# A minibinder against a nucleotidyltransferase-like protein from Acidilobus

The surface covered by the binder was a patchwork of short strands, loops and parts of helices, with acidic, polar and hydrophobic side chains lying close together. It belonged to a nucleotidyltransferase-like protein from Acidilobus, of which the sequence below may be a single domain.

Target: MVSRKAFAQAIRMLTSNNVKFTLIGGSVIAIAVGASDLGDDVDLFAESPNVIDNEDAYRAMAEANSWDYGQTWLGTPRITMLVEGEEVPVELYDNLYDFYVPEDFISSARRVEVEGVKVKSIGVEHYLVLKARAGREQDEEALKEIGGLVKGGRLRVDRGRVEELAGEFDERQVILRRLREHGII

Starting binder, 69 residues: RRRRRSSGEYRFYTPEQREKQKELFEEFMEEYMKERGIDGDFPDPDESPPPPDSEAYDRYREKLRELLR

Backbone model:
């Protein structure tokens, strides 16, 4: 589990290495509900340098900082940083395979704050649409947990916004069905 | 492409490029599963880390670079 302090320091270190990114993973939800731990890893959409053309730059950065360099399933960089006495796995993504983040998800992203560090992040509704679109077994488990947060009043979801965002995907009906099945919308 | 910024800016697909990217991904899946001898479903990304070498993946990456050129 990534602590709030380790998360914040990881963001600082990436920024100091001239990486520009937007937070897109499960930590979006964890931050929104004020969780003390922000998940098992940090998932970022890489804005600069892009990961399709610059794999060598990310490898060089990891080596220069004595961080472990590996790859996600998509073949994009997975960098395990050592910060605040913790290993922080950072996964950097771009639009590859069927993974797709629309332009407006990134351009509309807002800054959130963790331990005094600001990070650009997609919204809860954006995360839910992306997660429901993915539809893998572990994604269904995550949606079930989020449904519990919504039912428990811990997380508020704008149904109209979700419906609008899902409309950016061919899979709109599937996305909305999955979110309804878990009581999220 | 001859000139790209060394850091590489993130690139958004036009709708036409997005449709082509989907086609390239389907081609990649078919080639990858044949390369690895997989008869079932395409592997779960979270449980199947990328292989160290995949000609299917390398071809897919190159085609994506050309698409965005």

All structures and binding effects here were model predictions, and experiments might show otherwise. The starting binder had no reliably placed complex with the target. Each candidate was made by substitution in the best design so far, the incumbent, and compared with it.

1. K22R, P45M and Y60F together were predicted to leave binding about the same. They exchanged one positive side chain for another in the binder's first helix, freed a loop of a proline and removed a hydroxyl from the second helix. The binding mode stayed uncertain, and the starting design remained the incumbent.

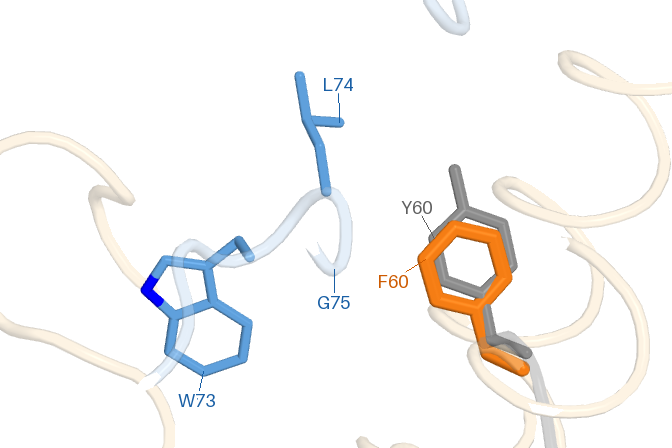
Y60F near target W73, L74 and G75, with the old binder laid onto the new pose; in all close-ups the old side chain is gray, the new one orange and the target's residues blue. The close-ups each come from a single predicted structure, whose polar contacts are dashed; only those that persist from model to model count as bonds in the text.

2. R61K came out about level with the incumbent in the prediction. Lysine preserved the positive charge at this second-helix position, but neither version settled on the target clearly enough for contacts to be assigned. The substitution was dropped.

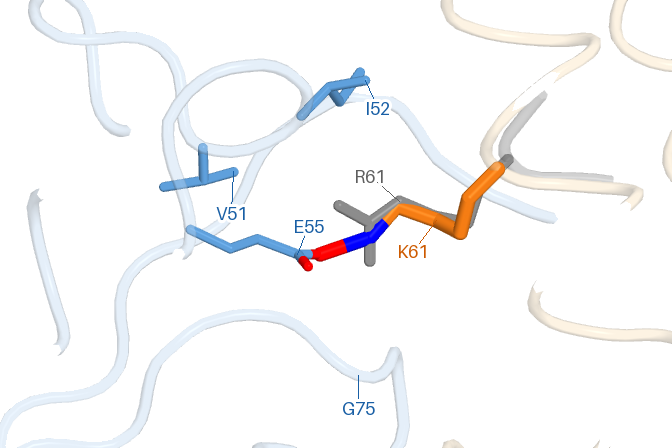
R61K with target V51, I52, E55 and G75.

3. L68M made no appreciable difference to predicted binding. Replacing a branched hydrophobic side chain with a more flexible one near the end of the second helix still gave no dependable pose, so the incumbent stayed.

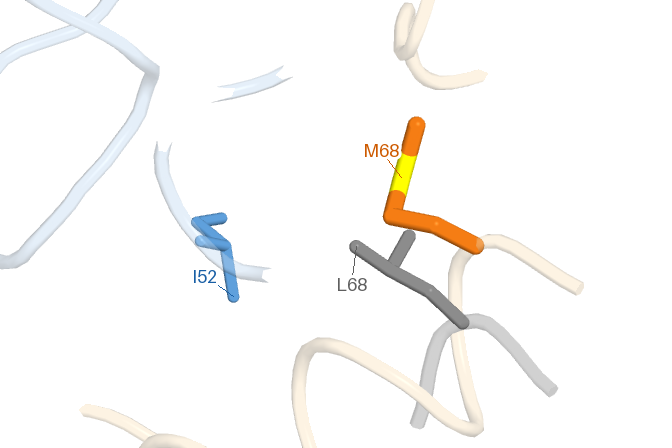
L68M beside target I52.

4. P45D with L64R was predicted to boost binding greatly, and a defined complex emerged. In the binder's loop, D45 formed a hydrogen bond to target Q138, while R64 in the second helix made a salt bridge with target E55. Leucine could not have supplied that charge pairing, although the contributions of the two substitutions were not separated. This candidate became the incumbent.

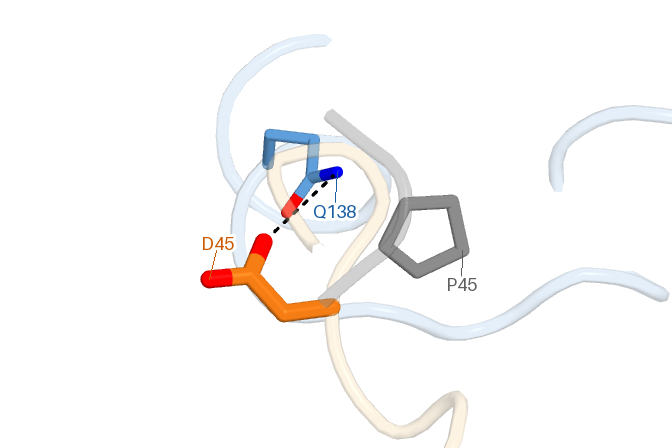
P45D and target Q138, with the old binder laid onto the new pose.

5. E9D with R65M was predicted to bind far worse. Binder E9 had hydrogen-bonded through its backbone to target N50, and R65 in the second helix had only grazed target D53. The candidate lost its defined pose and was discarded. Since aspartate retains the same backbone groups and the arginine contact was marginal, the contacts did not explain so large a loss.

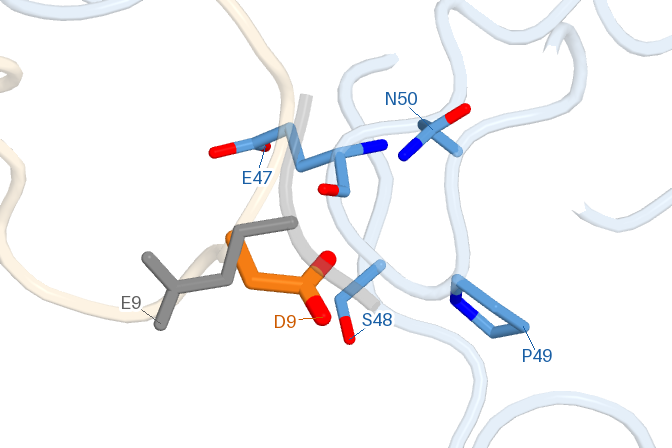
E9D with target E47, S48, P49 and N50.

6. F12Y and F25S together came out far behind in the prediction. Binder loop residue F12 had rested against target P102 and E103, and F25 in the first helix against target L74 and Y97. No reliable pose survived. Serine could hardly fill the space of a phenyl ring on a hydrophobic patch, a plausible cause, but the added hydroxyl at position 12 could also have contributed. The incumbent stood.

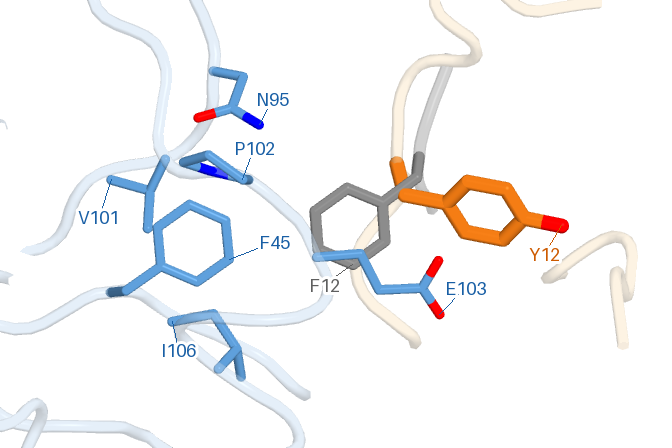
F12Y with target F45, N95, P102 and E103.

7. The combination of F12N, S48G and P49Q was predicted to bind better. Binder N12 gave up the packing on target P102 but hydrogen-bonded to E103, as an amide can and a phenyl ring cannot. Binder Q49, where proline had made no lasting contact, lay against target Q71 and T72 and bonded to the Q71 backbone; position 48 stayed free of steady contacts. Elsewhere, binder Y10 gained packing and a hydrogen bond with E103, the G8 backbone gained a bond to target N50, and D45 lost its bond to Q138. All three substitutions were carried forward, with none individually credited.

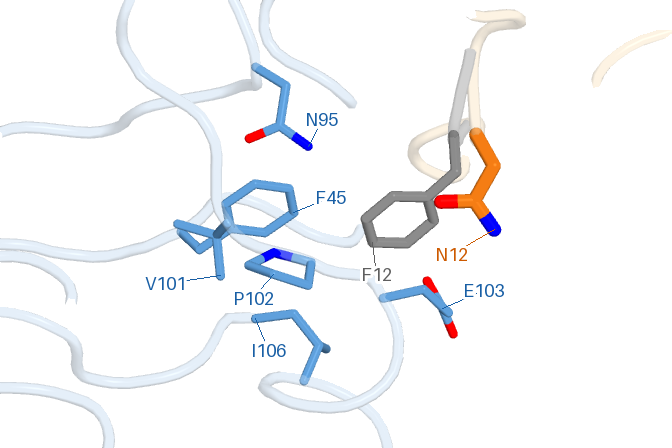
F12N with target F45, N95, P102 and E103.

8. R11H was predicted to diminish binding sharply. In the binder's N-terminal loop, R11 had formed a salt bridge with target D53. Histidine still hydrogen-bonded to D53 and packed against target I52, but it is shorter and mostly uncharged. Binder Y10 also lost its hold on target E103, and G8 one of its links to N50, suggesting that arginine helped to position the surrounding loop. The incumbent was retained.

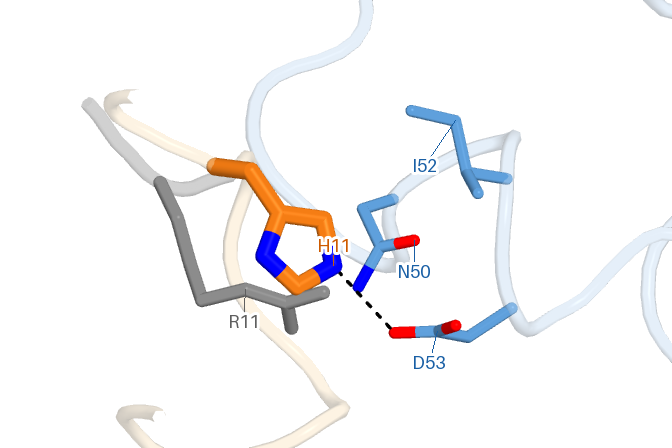
R11H with target N50, I52 and D53.

9. Y10S with Q21F was predicted to bind much worse. Binder Y10 had packed against target F45, E47 and E103, paired backbones with E47 and hydrogen-bonded to E103; serine merely brushed E47 and N50. In the first helix, F21 kept the contact with target L96 and added I52, but lacked the glutamine's bond to the Y97 backbone. Binder G8 and E9 let go of N50, and new bonds from G8 to target S48 and from Y13 to target N50 and D94 evidently did not compensate. Neither substitution was kept.

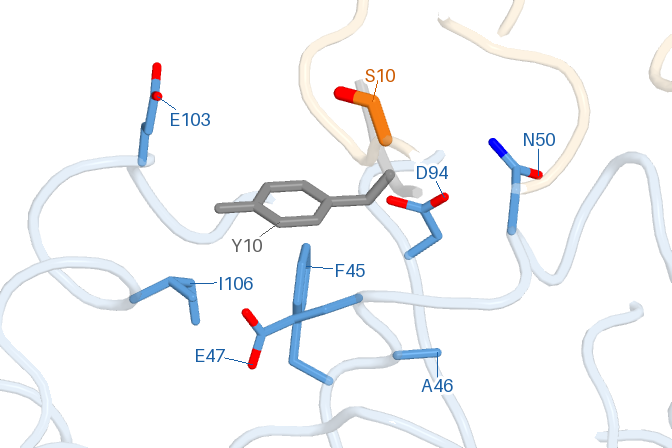
Y10S with target F45, E47, N50 and E103.

10. R18H, D44V and D45Q together fell far behind in the prediction. In the first helix, R18 had lain against target Y100, whereas histidine only skimmed Y97. In the binder's loop, V44 exchanged the aspartate's packing on target W73 for glancing contacts with W73 and R136, and position 45 stayed marginal. Binder Y10 also parted from target E103. The loss could not be traced to one substitution, and the incumbent stayed.

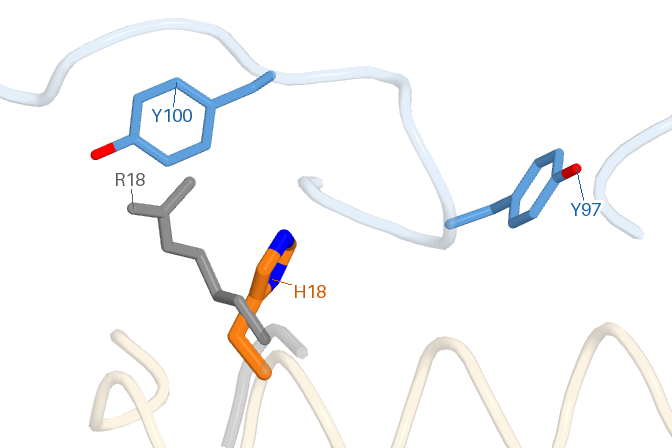
R18H with target Y97 and Y100.

11. Y10S alone was predicted to diminish binding severely. Serine made no lasting contact, and the neighbors suffered too: binder N12 left target E103, and G8 lost a bond to N50. Removing the tyrosine was thus sufficient for a large predicted loss without Q21F. Its ring probably both covered target F45 and E47 and carried the hydroxyl out to E103, beyond a serine's reach. Y10 was retained.

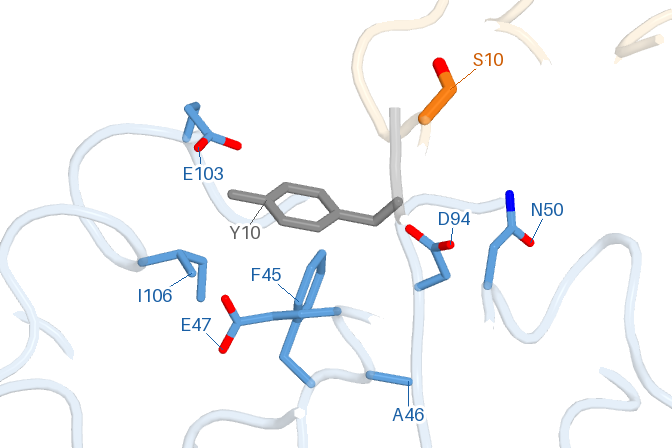
Y10S with target F45, A46, E47 and E103.

12. R11H with P51A was predicted to bind far worse. Histidine again traded the salt bridge with target D53 for a hydrogen bond and packing on I52, with the same losses at binder G8 and Y10 as in candidate 8. At binder loop position 51, proline and alanine alike scarcely reached target Q71. R11H could have accounted for the result by itself, so little was learned about P51A, and both were dropped.

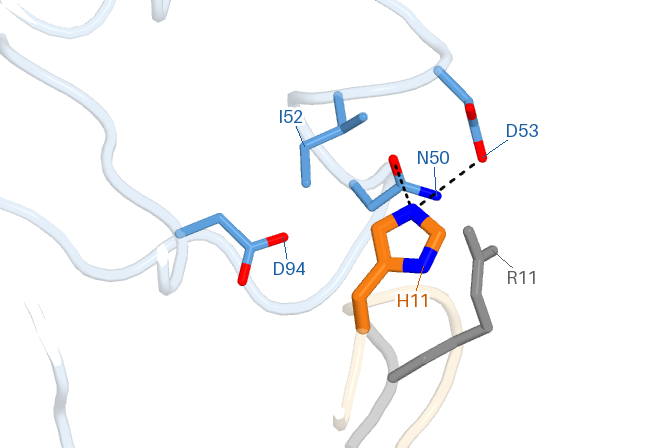
R11H with target N50, I52, D53 and D94.

13. G8S, Y10H and R61H together came out far behind in the prediction. Binder G8 had bonded through its backbone to target N50, Y10 had spanned F45, E47 and E103, and R61 had formed a salt bridge with target E55. The candidate could not be placed with confidence. Reduced backbone freedom, a smaller ring and a lost charge were all possible causes. The incumbent was unchanged.

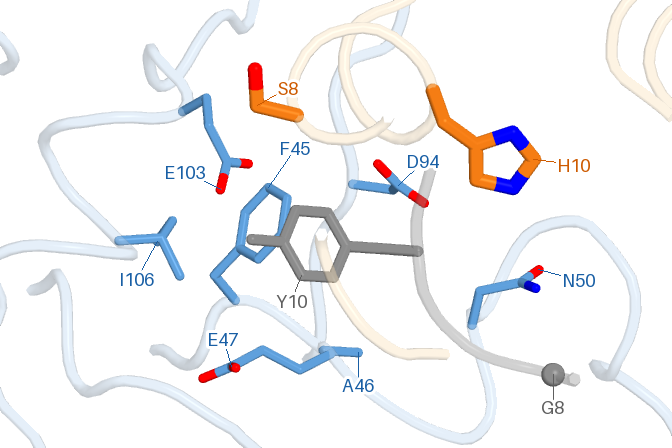
Y10H and G8S with target F45, E47, N50 and E103, the variant laid onto the earlier design's pose.

14. R11H with D39E was predicted to diminish binding markedly. This time histidine left target D53 altogether, lying against F45 and E103 and hydrogen-bonding to N95. Binder loop position 39 had no steady contact with either acidic side chain. Although binder F42 gained packing on target W73, G8 lost its bonds to N50 and Y10 its bond to E103. New partners apparently could not replace the salt bridge, and the candidate was set aside.

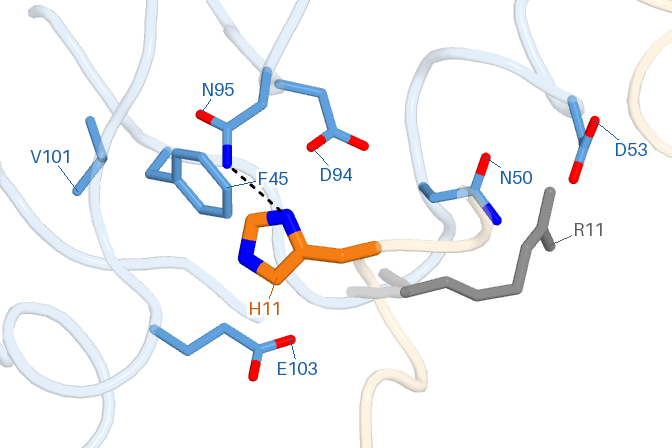
R11H with target F45, D53, N95 and E103.

15. Y10P, Y13D and R61Q together were predicted to bind much worse, and the pose shifted. Proline, which has neither an aromatic ring nor a backbone NH, lost the tyrosine's contacts and only grazed target N50 and D53. Binder D13 still lay on target I52, while Q61 exchanged the E55 salt bridge for packing and a hydrogen bond with target Q71. Binder R11 gained packing on N50, I52 and D94, but G8 and E9 released N50. The loss fitted the earlier results at position 10 without isolating a cause, and the incumbent held.

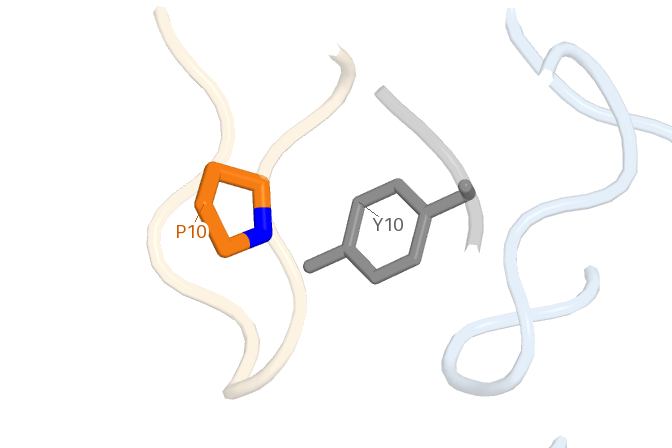
Y10P, with the old binder laid onto the new pose and no target residue close enough to be drawn.

16. E47L was predicted to boost binding. The binder's loop glutamate had made no steady contact, whereas leucine packed against target Q71 and W73 and paired backbones with Q71. Binder D45 and G48 gained backbone bonds to W73 and Q71, respectively, and Q49 packed on target Y69, although Y13 left I52 and D44 left W73. A hydrophobic side chain probably lay more readily against tryptophan than a carboxylate did, letting the loop align with the target's strand. This candidate became the incumbent.

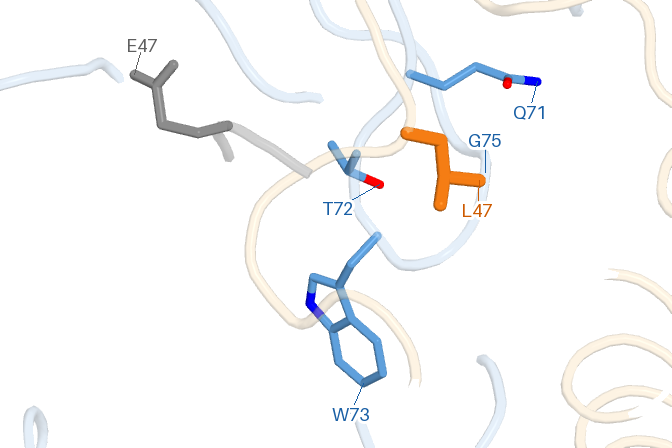
E47L with target Q71, T72, W73 and G75, the old binder laid onto the new pose.

17. P51A came out far behind in the prediction. In this incumbent, binder P51 packed against target Y69, G70 and Q71, and alanine kept none of those contacts. Binder Q49 also lost its packing on Y69 and G70 and its hydrogen bond to target R78, while Y13 gained a bond to target D94. The proline ring likely supplied both contact surface and rigidity to the realigned loop, and it was retained.

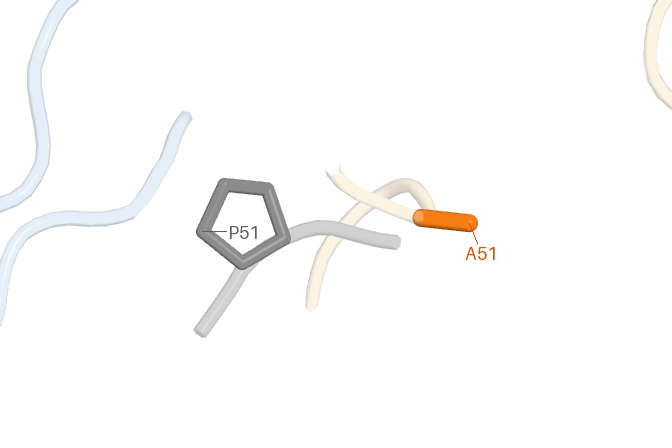
P51A, with the old binder laid onto the new pose and no target residue near enough to be shown.

18. R11H, now made in the design carrying L47, was predicted to bind far worse. The salt bridge with target D53 was removed, and no trustworthy pose remained. The additional contacts along the target's strand apparently did not make the arginine dispensable, and the incumbent stayed.

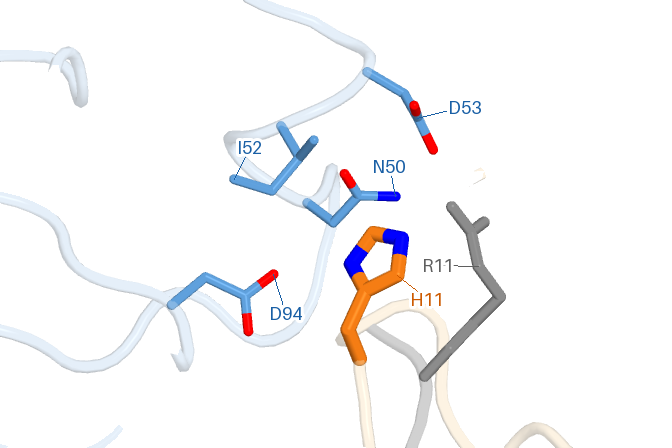
R11H with target N50, I52, D53 and D94.

The best design overall was candidate 16, carrying F12N, P45D, E47L, S48G, P49Q and L64R. It was predicted to bind far better than the starting design, with a confidently modelled interface.

Final binder: RRRRRSSGEYRNYTPEQREKQKELFEEFMEEYMKERGIDGDFPDDDLGQPPPDSEAYDRYREKRRELLR

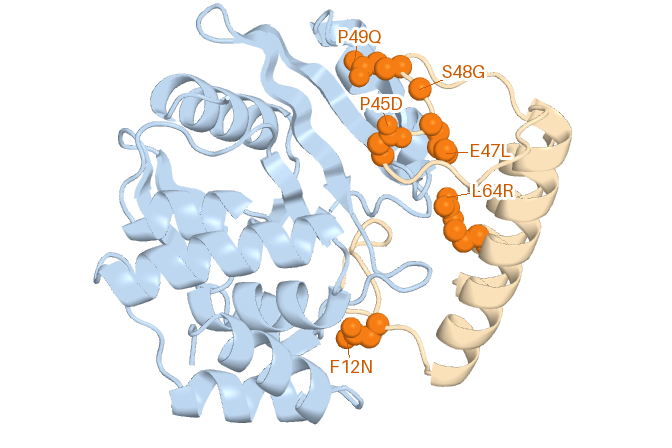
The final complex, with the target pale blue, the binder pale orange and the side chains that differ from the start as orange spheres.

The predictions favored a binder whose N-terminal loop placed a large hydrogen-bonding aromatic, Y10, across target F45, E47 and E103, and a long positive side chain, R11, at target D53. Beside them, the G8 and E9 backbone held target N50, and the amide of N12 met E103. Along the target's stretch from D68 to W73, they favored backbone pairing through binder positions 45, 47 and 48, with hydrophobic leucine at 47 and rigid proline at 51. Glutamine at 49 reached target R78 and T80.

The helices completed the modelled interface, although their preferences were less firmly established. Binder F25 covered target W73, L74 and Y97; R18 lay on Y100; and Q21, K22, E26 and M29 gathered around Y97. Binder R61 and R64 offered positive charges to target E55, which also accepted a hydrogen bond from Y57, while R64 and L68 covered target I52.

The clearest things to avoid, each shown by a single substitution, were serine at binder position 10, histidine at 11, glutamate in place of leucine at 47 and, with that leucine present, alanine at 51. Shrinking F25 or removing the charge at 61 was also suspect, but only on the evidence of combined substitutions.